User: A tyrosine on a helix, near loops of acidic and hydrophobic residues, marks this site on a bacterial DNA-directed DNA polymerase.

The target sequence is: MAGARGGGSRGGPSASDVLGRTTLVTGKEEFFSERTVRAVRDAVRGYDAEAEISDAAASELTPGSLGELAAPSLFTATRCVVVRGLEDLPEGSVTGLLDYVAAPADDVALVLVHGGGQKGSGVLTKLRKIRAVTEVKSTEIKSHEYPAFAVSEARSVGARLDQQAASFLVEAVGRNLRALSAAVHQLASDFPDEQLTEERVGQYFGGRAEASSFAVADASFSGRRLAALEELRWALDGGASAPGITAAFAAGARSVARFKAATARGGGRSDNDLARDVGVPPWKVRSVRDQARGWSQDGLVAAIRAVAQADADVKGAASDAAYTLERLVLTITELREAARR

The starting minibinder, our first baseline, is: MSKKEKEKNKKEFEIFLRLQKRLIKRIAMAVEETGNQELKDLLAEAEQSHKDFKAVEDADDHSELVKKLMEENRRLIKKAKKILKKIAAELS

Here is the predicted structure of the unmutated complex.
């Protein structure tokens, strides 16, 4: 399963588990790798609250810079040094790294992160032979394992999430470990000491997340770029799922398209008639009318295509749903602006 | 208490004892560089603390000793950093 250490009630590593040692993090699943990095940093900071945390790219390491990372400092007694992209370690720095790892400073916790491919695997083989190295694997999970991951996340924070609720949550949120973890933590926080059933999950995500998701889409199709980005940040911070947000964009695009088609035939039509034709509540017709004024047919086709691409991206194994959604906001608002000219 | 638990606690105690020795070395270097009296006093305090914990390293049960040693190390680190910040401010 996940390469992460034991959590919750057993605690993460202590300072004695990581200081004077190297934690070697290997695997393709960045979510688990970052969880391990955070756990090591927290352990060091638990011992020395003002411990220096350094983050470096392996590609930029030199024999001199390795000495500097481990060197004593008058202002810090304790350090946690994170080296990312170990697969890109320059050949000239390999010996220096191995020498350090074999005889490490007692007050330094070193974390080496390797992405799990074949590049740089020779260094991994050598590191695994050193007693001061502890390897933590960050293996990708398969698509059918996502419900079990959600259940495990709930357990790690003392919550009970049943299998049906977990499967629903995965369908609603998508196969994104960060989004699932955030959703589980939010549910556990809002409904403590409660069995998290499919009904509860549906009530929670259908109400709050839907409203936030529609606010992002409404601002975007209205051309209000800054407002849409602010709504997106608020929605994501509040636990809205990325697939829920793309679904709201799709619904918004359909409403605008249906409105344009309904009004293209001419004739005065009541807001109630338009609401029926468009498929929105009557009180939303005015906002959809205002949105539609700014959209050309060609611009709307491009917007629909952009929404479909973003939806595929956030539902896949892609790691950066927030970036995908920010790009979608920028694309939609740009397409509307271009249509108005 | 299991033999495995006693061995783990002893190993943990030994690790924090080594960390304290390294902290003492860092304080001593700062004393040598600055001549600062507060650091000299802290060094003496840290050396006495180390001597006291060293004297009980062969205890039968280290579980409470590990906690005390960790707390002492944190205290010494905090005091050292506070004094060093004062020295840096005076030199600016």
């Amino acid at each position: 399963m996940a390469g992460a250490r034991g959590g919750g009630s057993r605690g993460g590593p202590s300072a004695s588990d990581v200081l004077g040692r190297t934690t070697l993090v290997t695997g393709k699943e960045e979510f688990f790798s970052e969880r391990t990095v955070r756990a090591v940093r927290d352990a060091v900071r638990g011992y020395d609250a003002e411990a220096e945390i350094s983050d470096a790219a392996a590609s930029e390491l030199t024999p001199g810079s390795l000495g500097e990372l481990a060197a004593p400092s008058l202002f810090t007694a304790t350090r946690c040094v994170v080296v990312r992209g170990l697969e890109d370690l320059p050949e000239g720095s390999v010996t220096g790294l191995l020498d350090y790892v074999a005889a490490p400073a007692d007050d330094v916790a070193l974390v080496l992160v390797h992405g799990g491919g074949q590049k740089g695997s020779g260094v991994l083989t050598k590191l695994r032979k050193i007693r001061a190295v502890t390897e933590v694997k960050s293996t990708e999970i398969k698509s059918h394992e996502y419900p079990a991951f959600a259940v495990s996340e709930a357990r790690s924070v003392g919550a009970r999430l049943d299998q049906q609720a977990a499967s629903f949550l995965v369908e609603a949120v998508g196969r994104n470990l960060r989004a699932l973890s955030a959703a589980v933590h939010q549910l556990a926080s809002d409904f403590p000491d409660e069995q998290l059933t499919e009904e509860r999950v549906g009530q929670y995500f259908g109400g709050r997340a839907e409203a936030s998701s529609f606010a992002v889409a409404d601002a975007s199709f209205s051309g209000r770029r800054l407002a849409a980005l602010e709504e997106l940040r608020w929605a994501l911070d509040g636990g809205a799922s990325a697939p829920g947000i793309t679904a709201a964009f799709a619904a918004g695009a359909r409403s605008v398209a249906r409105f344009k088609a309904a009004t293209a035939r001419g004739g005065g039509r009541s807001d109630n008639d338009l609401a029926r034709d468009v498929g929105v509540p009557p009180w939303k017709v005015r906002s959809v009318r205002d949105q539609a004024r700014g959209w050309s047919q060609d611009g709307l086709v491009a917007a629909i295509r952009a929404v479909a691409q973003a939806d595929a991206d956030v539902k896949g194994a892609a790691s950066d749903a927030a970036y995908t959604l920010e790009r979608l906001v920028l694309t939609i608002t740009e397409l509307r602006e271009a249509a108005r000219r | 208490m299991s033999k495995k638990e006693k061995e783990k606690n002893k190993k943990e105690f030994e690790i924090f004892l080594r960390l304290q020795k390294r902290l003492i070395k860092r304080i001593a270097m700062a004393v040598e560089e600055t001549g600062n009296q507060e650091l000299k006093d802290l060094l003496a305090e840290a050396e006495q603390s180390h001597k006291d914990f060293k004297a009980v390293e062969d205890a039968d049960d280290h579980s409470e000793l590990v906690k005390k040693l960790m707390e002492e190390n944190r205290r010494l680190i905090k005091k050292a950093k506070k004094i060093l910040k004062k020295i840096a401010a005076e030199l600016s």

Expert: Every structure and binding outcome discussed here is computed rather than measured.

User: The first step pairs p.Phe16Tyr in binder helix 1 with p.Lys81Ser in helix 3. The baseline has no reliable placement on the target, so its contacts are unknown. Is the pair expected to enhance or reduce affinity?

Expert: It is expected to reduce it. One mutation adds a hydroxyl and the other removes a charge, but no dependable contacts explain the loss.

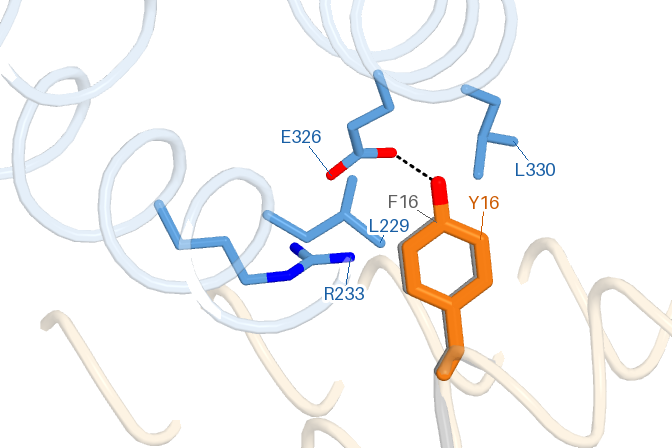
Binder p.Phe16Tyr near target Leu229, Arg233, Glu326 and Leu330, with the old binder overlaid on the new pose, the old side chain gray, the new orange and target residues blue. Dashes in these pictures mark polar contacts in a single prediction; the description keeps to bonds found in a majority of the models.

User: Say what p.Phe16Arg alone does to the interaction.

Expert: It loosens the predicted interaction. Placement stays uncertain, though this position may prefer a hydrophobic ring to a charge.

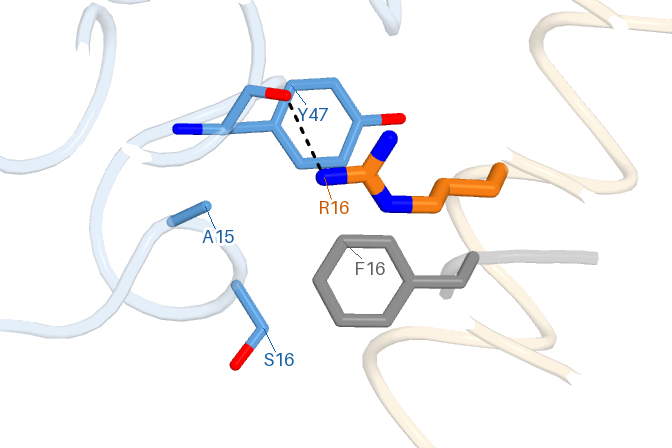
Binder p.Phe16Arg with target Ala15, Ser16 and Tyr47.

User: Does p.Phe16Met, with p.Arg74His in helix 3, tend to improve or spoil binding?

Expert: It tends to spoil modelled binding, again without a trustworthy pose. Losing the ring at 16 could matter, but the two effects cannot be separated.

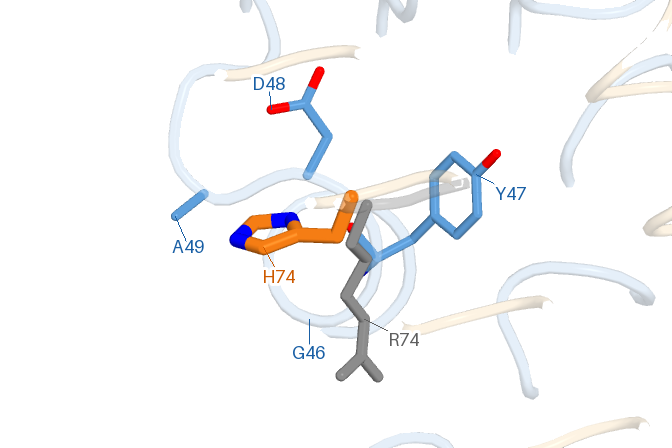
Binder p.Arg74His with target Gly46, Tyr47, Asp48 and Ala49.

User: What is the expected affinity change for p.Leu19Asn in helix 1?

Expert: A decrease. Contacts remain unresolved, but asparagine is more polar and less suited to helices than leucine, and either could hurt.

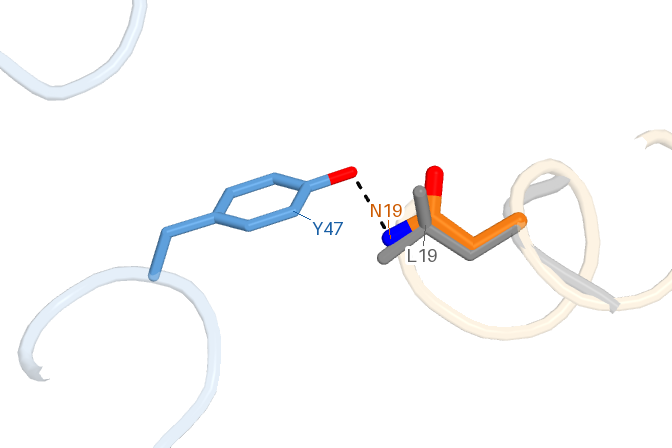
Binder p.Leu19Asn with target Tyr47, the old binder overlaid on the new pose.

User: Characterise the outcome of p.Leu19Met with p.Lys81Arg.

Expert: Predicted binding is impaired. The mutations preserve hydrophobicity and charge respectively, and the uncertain placement offers no explanation.

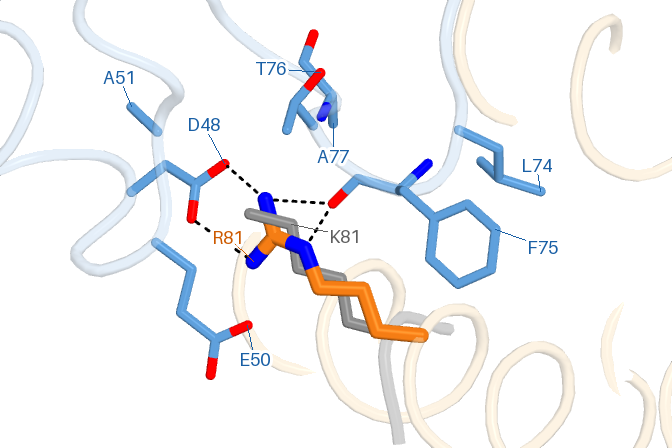
Binder p.Lys81Arg with target residues including Asp48, Glu50 and Thr76.

User: Should p.Glu12Asp with p.Arg22Asn, both shortening helix 1 side chains, enhance or reduce affinity?

Expert: Neither is expected, so the baseline stays. Binder Asp12 hydrogen-bonds to target Ser16, and binder Asn22 to target Asp106, but these contacts bring no clear advantage.

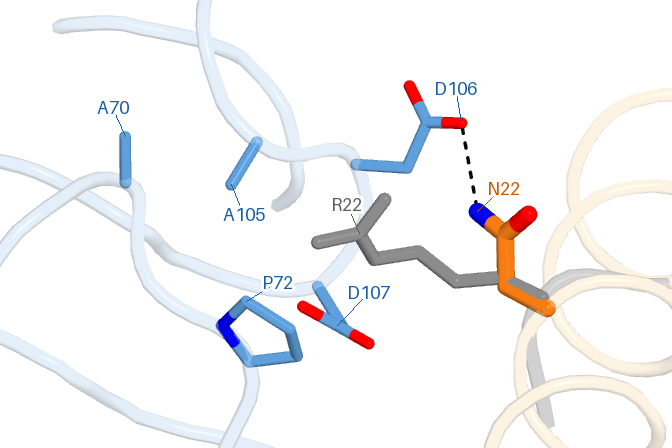
Binder p.Arg22Asn with target residues including Pro72, Asp106 and Asp107.

User: Say what p.Leu19Asn with p.Leu23Asp does to the interaction.

Expert: It is predicted to loosen it, with no settled pose. These leucines lie about a turn apart, so polar replacements may disrupt a hydrophobic face of helix 1.

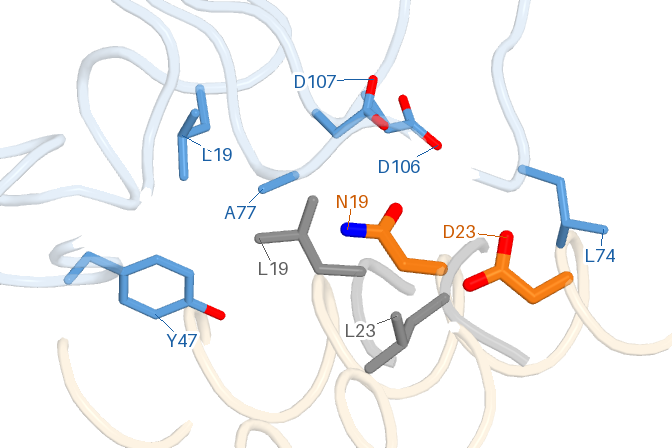
Binder p.Leu19Asn and p.Leu23Asp with target residues including Leu19, Tyr47 and Asp107.

User: Does p.Glu12Asn tend to improve or spoil binding?

Expert: It tends to spoil it in the predictions. No contacts can be trusted, but the negative charge, which aspartate retains, may be useful here.

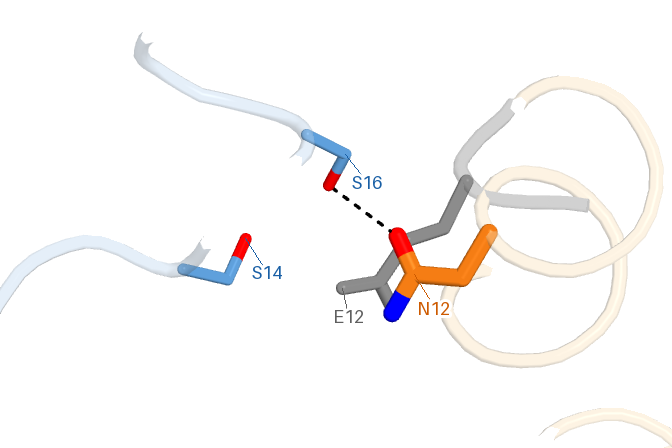
Binder p.Glu12Asn with target Ser14 and Ser16.

User: What affinity change is expected for p.Leu19Asn with p.Lys81His?

Expert: A decrease, with placement still unclear. That agrees with the result for binder Asn19 alone and leaves the histidine's effect unknown.

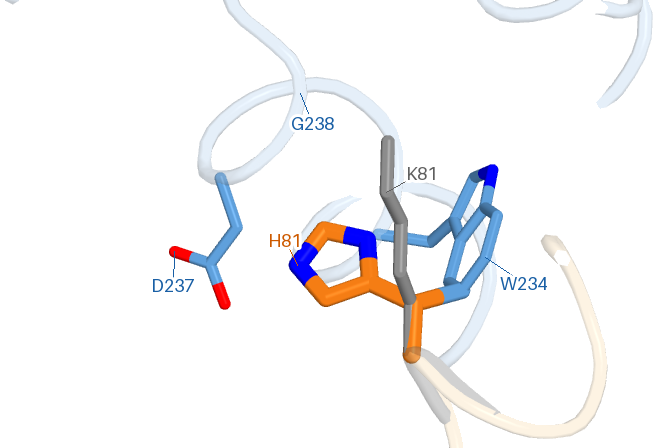
Binder p.Lys81His with target Trp234, Asp237 and Gly238, the old binder overlaid on the new pose.

User: Characterise the outcome of p.Ala30Ser, further along helix 1.

Expert: Computed binding is impaired. There is no reliable interface to inspect, though serine may make the helix less stable.

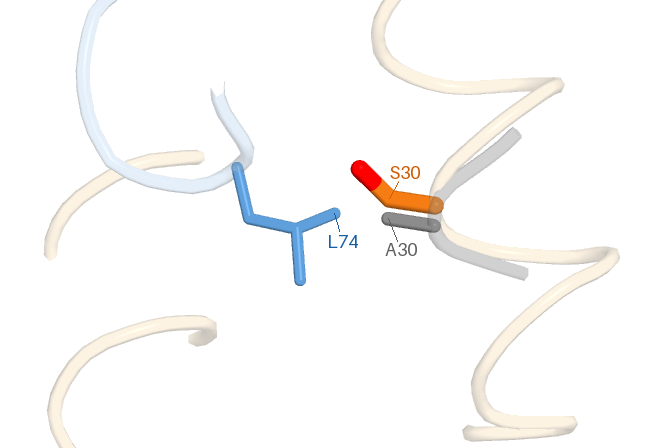
Binder p.Ala30Ser with target Leu74.

User: Is p.Arg74Phe with p.Lys85Asn expected to enhance or reduce affinity?

Expert: It is expected to reduce it. The pose is doubtful, but taking two positive charges from helix 3 may suit this acidic site poorly.

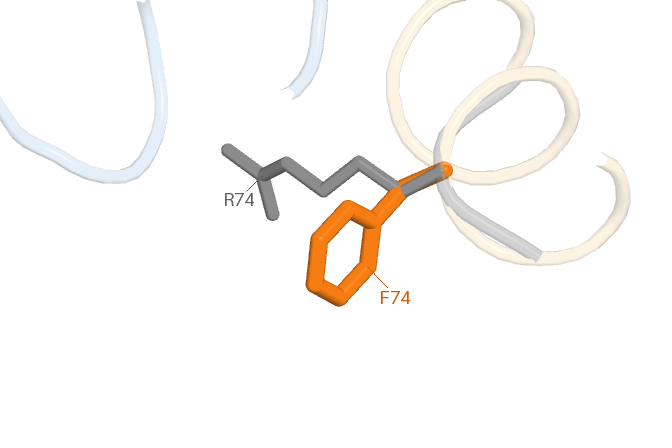
Binder p.Arg74Phe, the old binder overlaid on the new pose, with no target residue near enough to draw.

User: The baseline is still the starting design, with no known partner for its Arg74. Say what p.Arg74Lys does.

Expert: It greatly tightens the predicted interaction and is carried into the new baseline. The binder now has a defined pose, with its Lys74 against target Tyr47. Lysine keeps the charge, so its slimmer tip may simply fit better beside the ring.

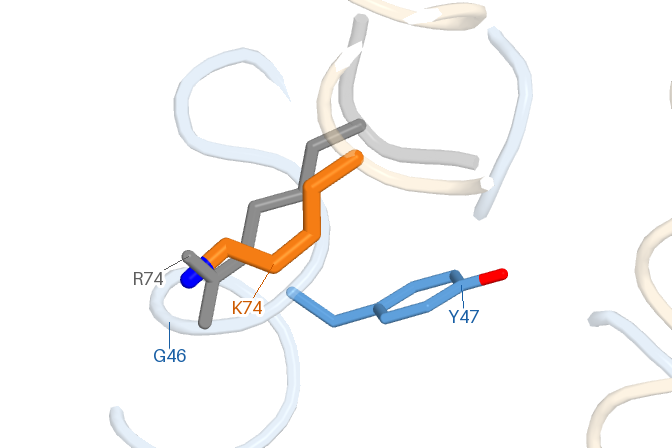
Binder p.Arg74Lys with target Gly46 and Tyr47.

User: Binder Ala80, in helix 3, makes no consistent target contact. Does p.Ala80Tyr improve or spoil binding?

Expert: It seems to do neither in the predictions, and the baseline stands. Binder Tyr80 hydrogen-bonds to the backbone of target Leu74, and binder Lys81 gains contact with target Thr76. The cost of displacing water may offset these additions.

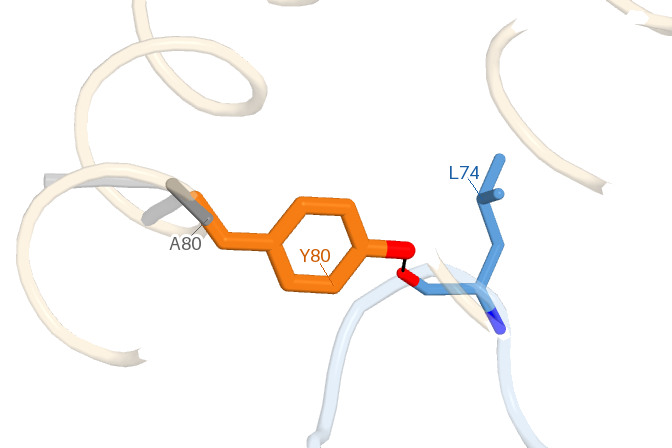
Binder p.Ala80Tyr with target Leu74.

User: Binder Lys25 in helix 1 has no lasting target contact, while Met70 in helix 3 rests against target Tyr47. What affinity change is expected for p.Lys25Glu with p.Met70Glu?

Expert: An increase, and both mutations join the baseline. Binder Glu25 has no steady partner either, Glu70 still lies against target Tyr47, and binder Arg26 loses its hydrogen bond to the backbone of target Ser73. These contacts do not explain the gain, and neither mutation can be credited alone.

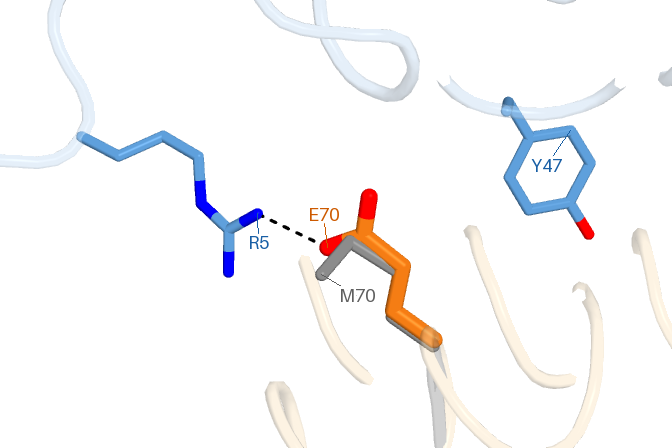
Binder p.Met70Glu with target Arg5 and Tyr47.

User: Binder Glu33 in helix 1 leans on target Leu74, and binder Ala80 still lacks a steady partner. Characterise p.Glu33Ile with p.Ala80Tyr.

Expert: Predicted binding improves, and both are kept. Binder Ile33 only grazes target Leu74, but binder Tyr80 hydrogen-bonds to that leucine's backbone and binder Met29 now packs against the same residue. Binder Arg26 also regains its bond to target Ser73. A better fit around this loop may be responsible. Tyrosine alone changes little on the earlier baseline, but no step isolates the isoleucine.

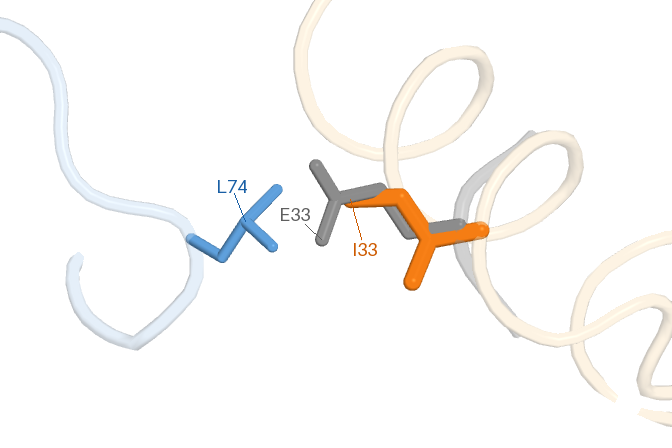
Binder p.Glu33Ile with target Leu74.

User: Binder Arg22 packs against target Asp106 and forms a salt bridge with it. Binder Arg26 touches target Pro72 and Ala77, hydrogen-bonds to the Ser73 and Thr76 backbones, and pairs with Asp107. Is p.Arg22Tyr with p.Arg26Lys expected to enhance or reduce affinity?

Expert: It is expected to reduce it sharply, so the baseline stays. The binder no longer has a dependable placement. Tyrosine cannot form a salt bridge, and lysine lacks arginine's broad array of hydrogen-bond donors, so either mutation or both could be responsible.

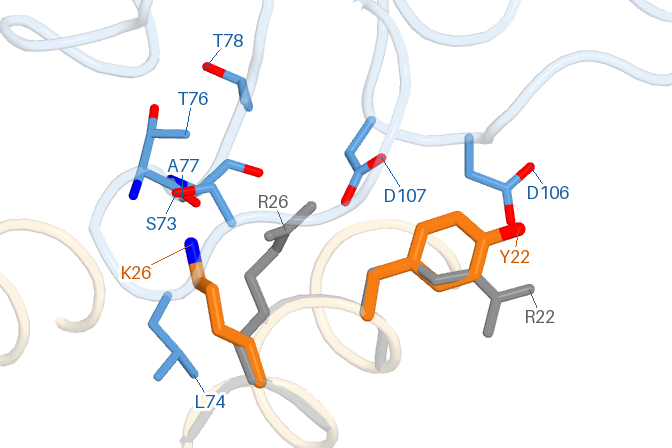
Binder p.Arg22Tyr and p.Arg26Lys overlaid on the earlier design's pose, with target residues including Ser73, Thr76, Asp106 and Asp107.

User: Which design comes out best, and what does this target want?

Expert: The best carries p.Lys25Glu, p.Glu33Ile, p.Met70Glu, p.Arg74Lys and p.Ala80Tyr. It is predicted to bind far better than the start, with a confidently modelled interface.

Its sequence is: MSKKEKEKNKKEFEIFLRLQKRLIERIAMAVEITGNQELKDLLAEAEQSHKDFKAVEDADDHSELVKKLEEENKRLIKKYKKILKKIAAELS

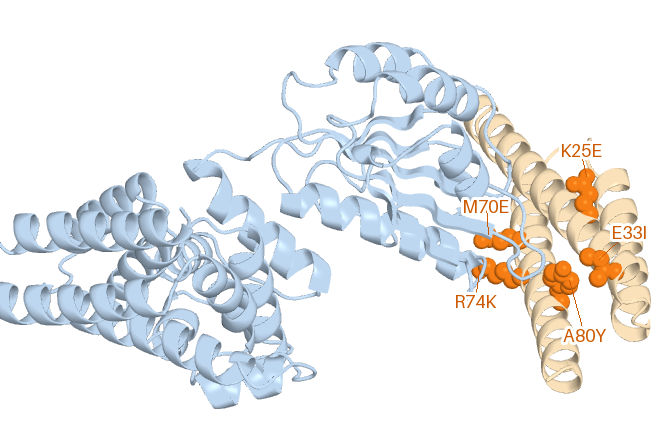
The final complex, with the target pale blue, the binder pale orange and side chains that differ from the start as orange spheres.

The predictions favor surrounding target Tyr47 with hydrophobic binder residues Phe16, Leu19 and Ile77, the flexible chains of Glu70 and Lys74, and a hydrogen bond from Asn73. Lysine at 74 is the clearest single preference.

They also favor positive side chains facing the target's acidic loops: binder Arg18 and Arg22 at target Asp106, binder Arg26 at target Asp107, and binder Lys81 and Lys85 at target Asp48 and Glu50 respectively. Target Leu74 and Phe75 take hydrophobic partners, binder Met29 and Leu84, while binder Tyr80 bonds to that loop's backbone. Binder Glu12 and Ile15 meet target Ser16 through hydrogen bonding and packing.

The predictions argue against replacing binder Arg22 and Arg26 together. On weaker structural evidence, they also disfavor replacing binder Phe16 or Leu19, or placing asparagine at 12 or serine at 30.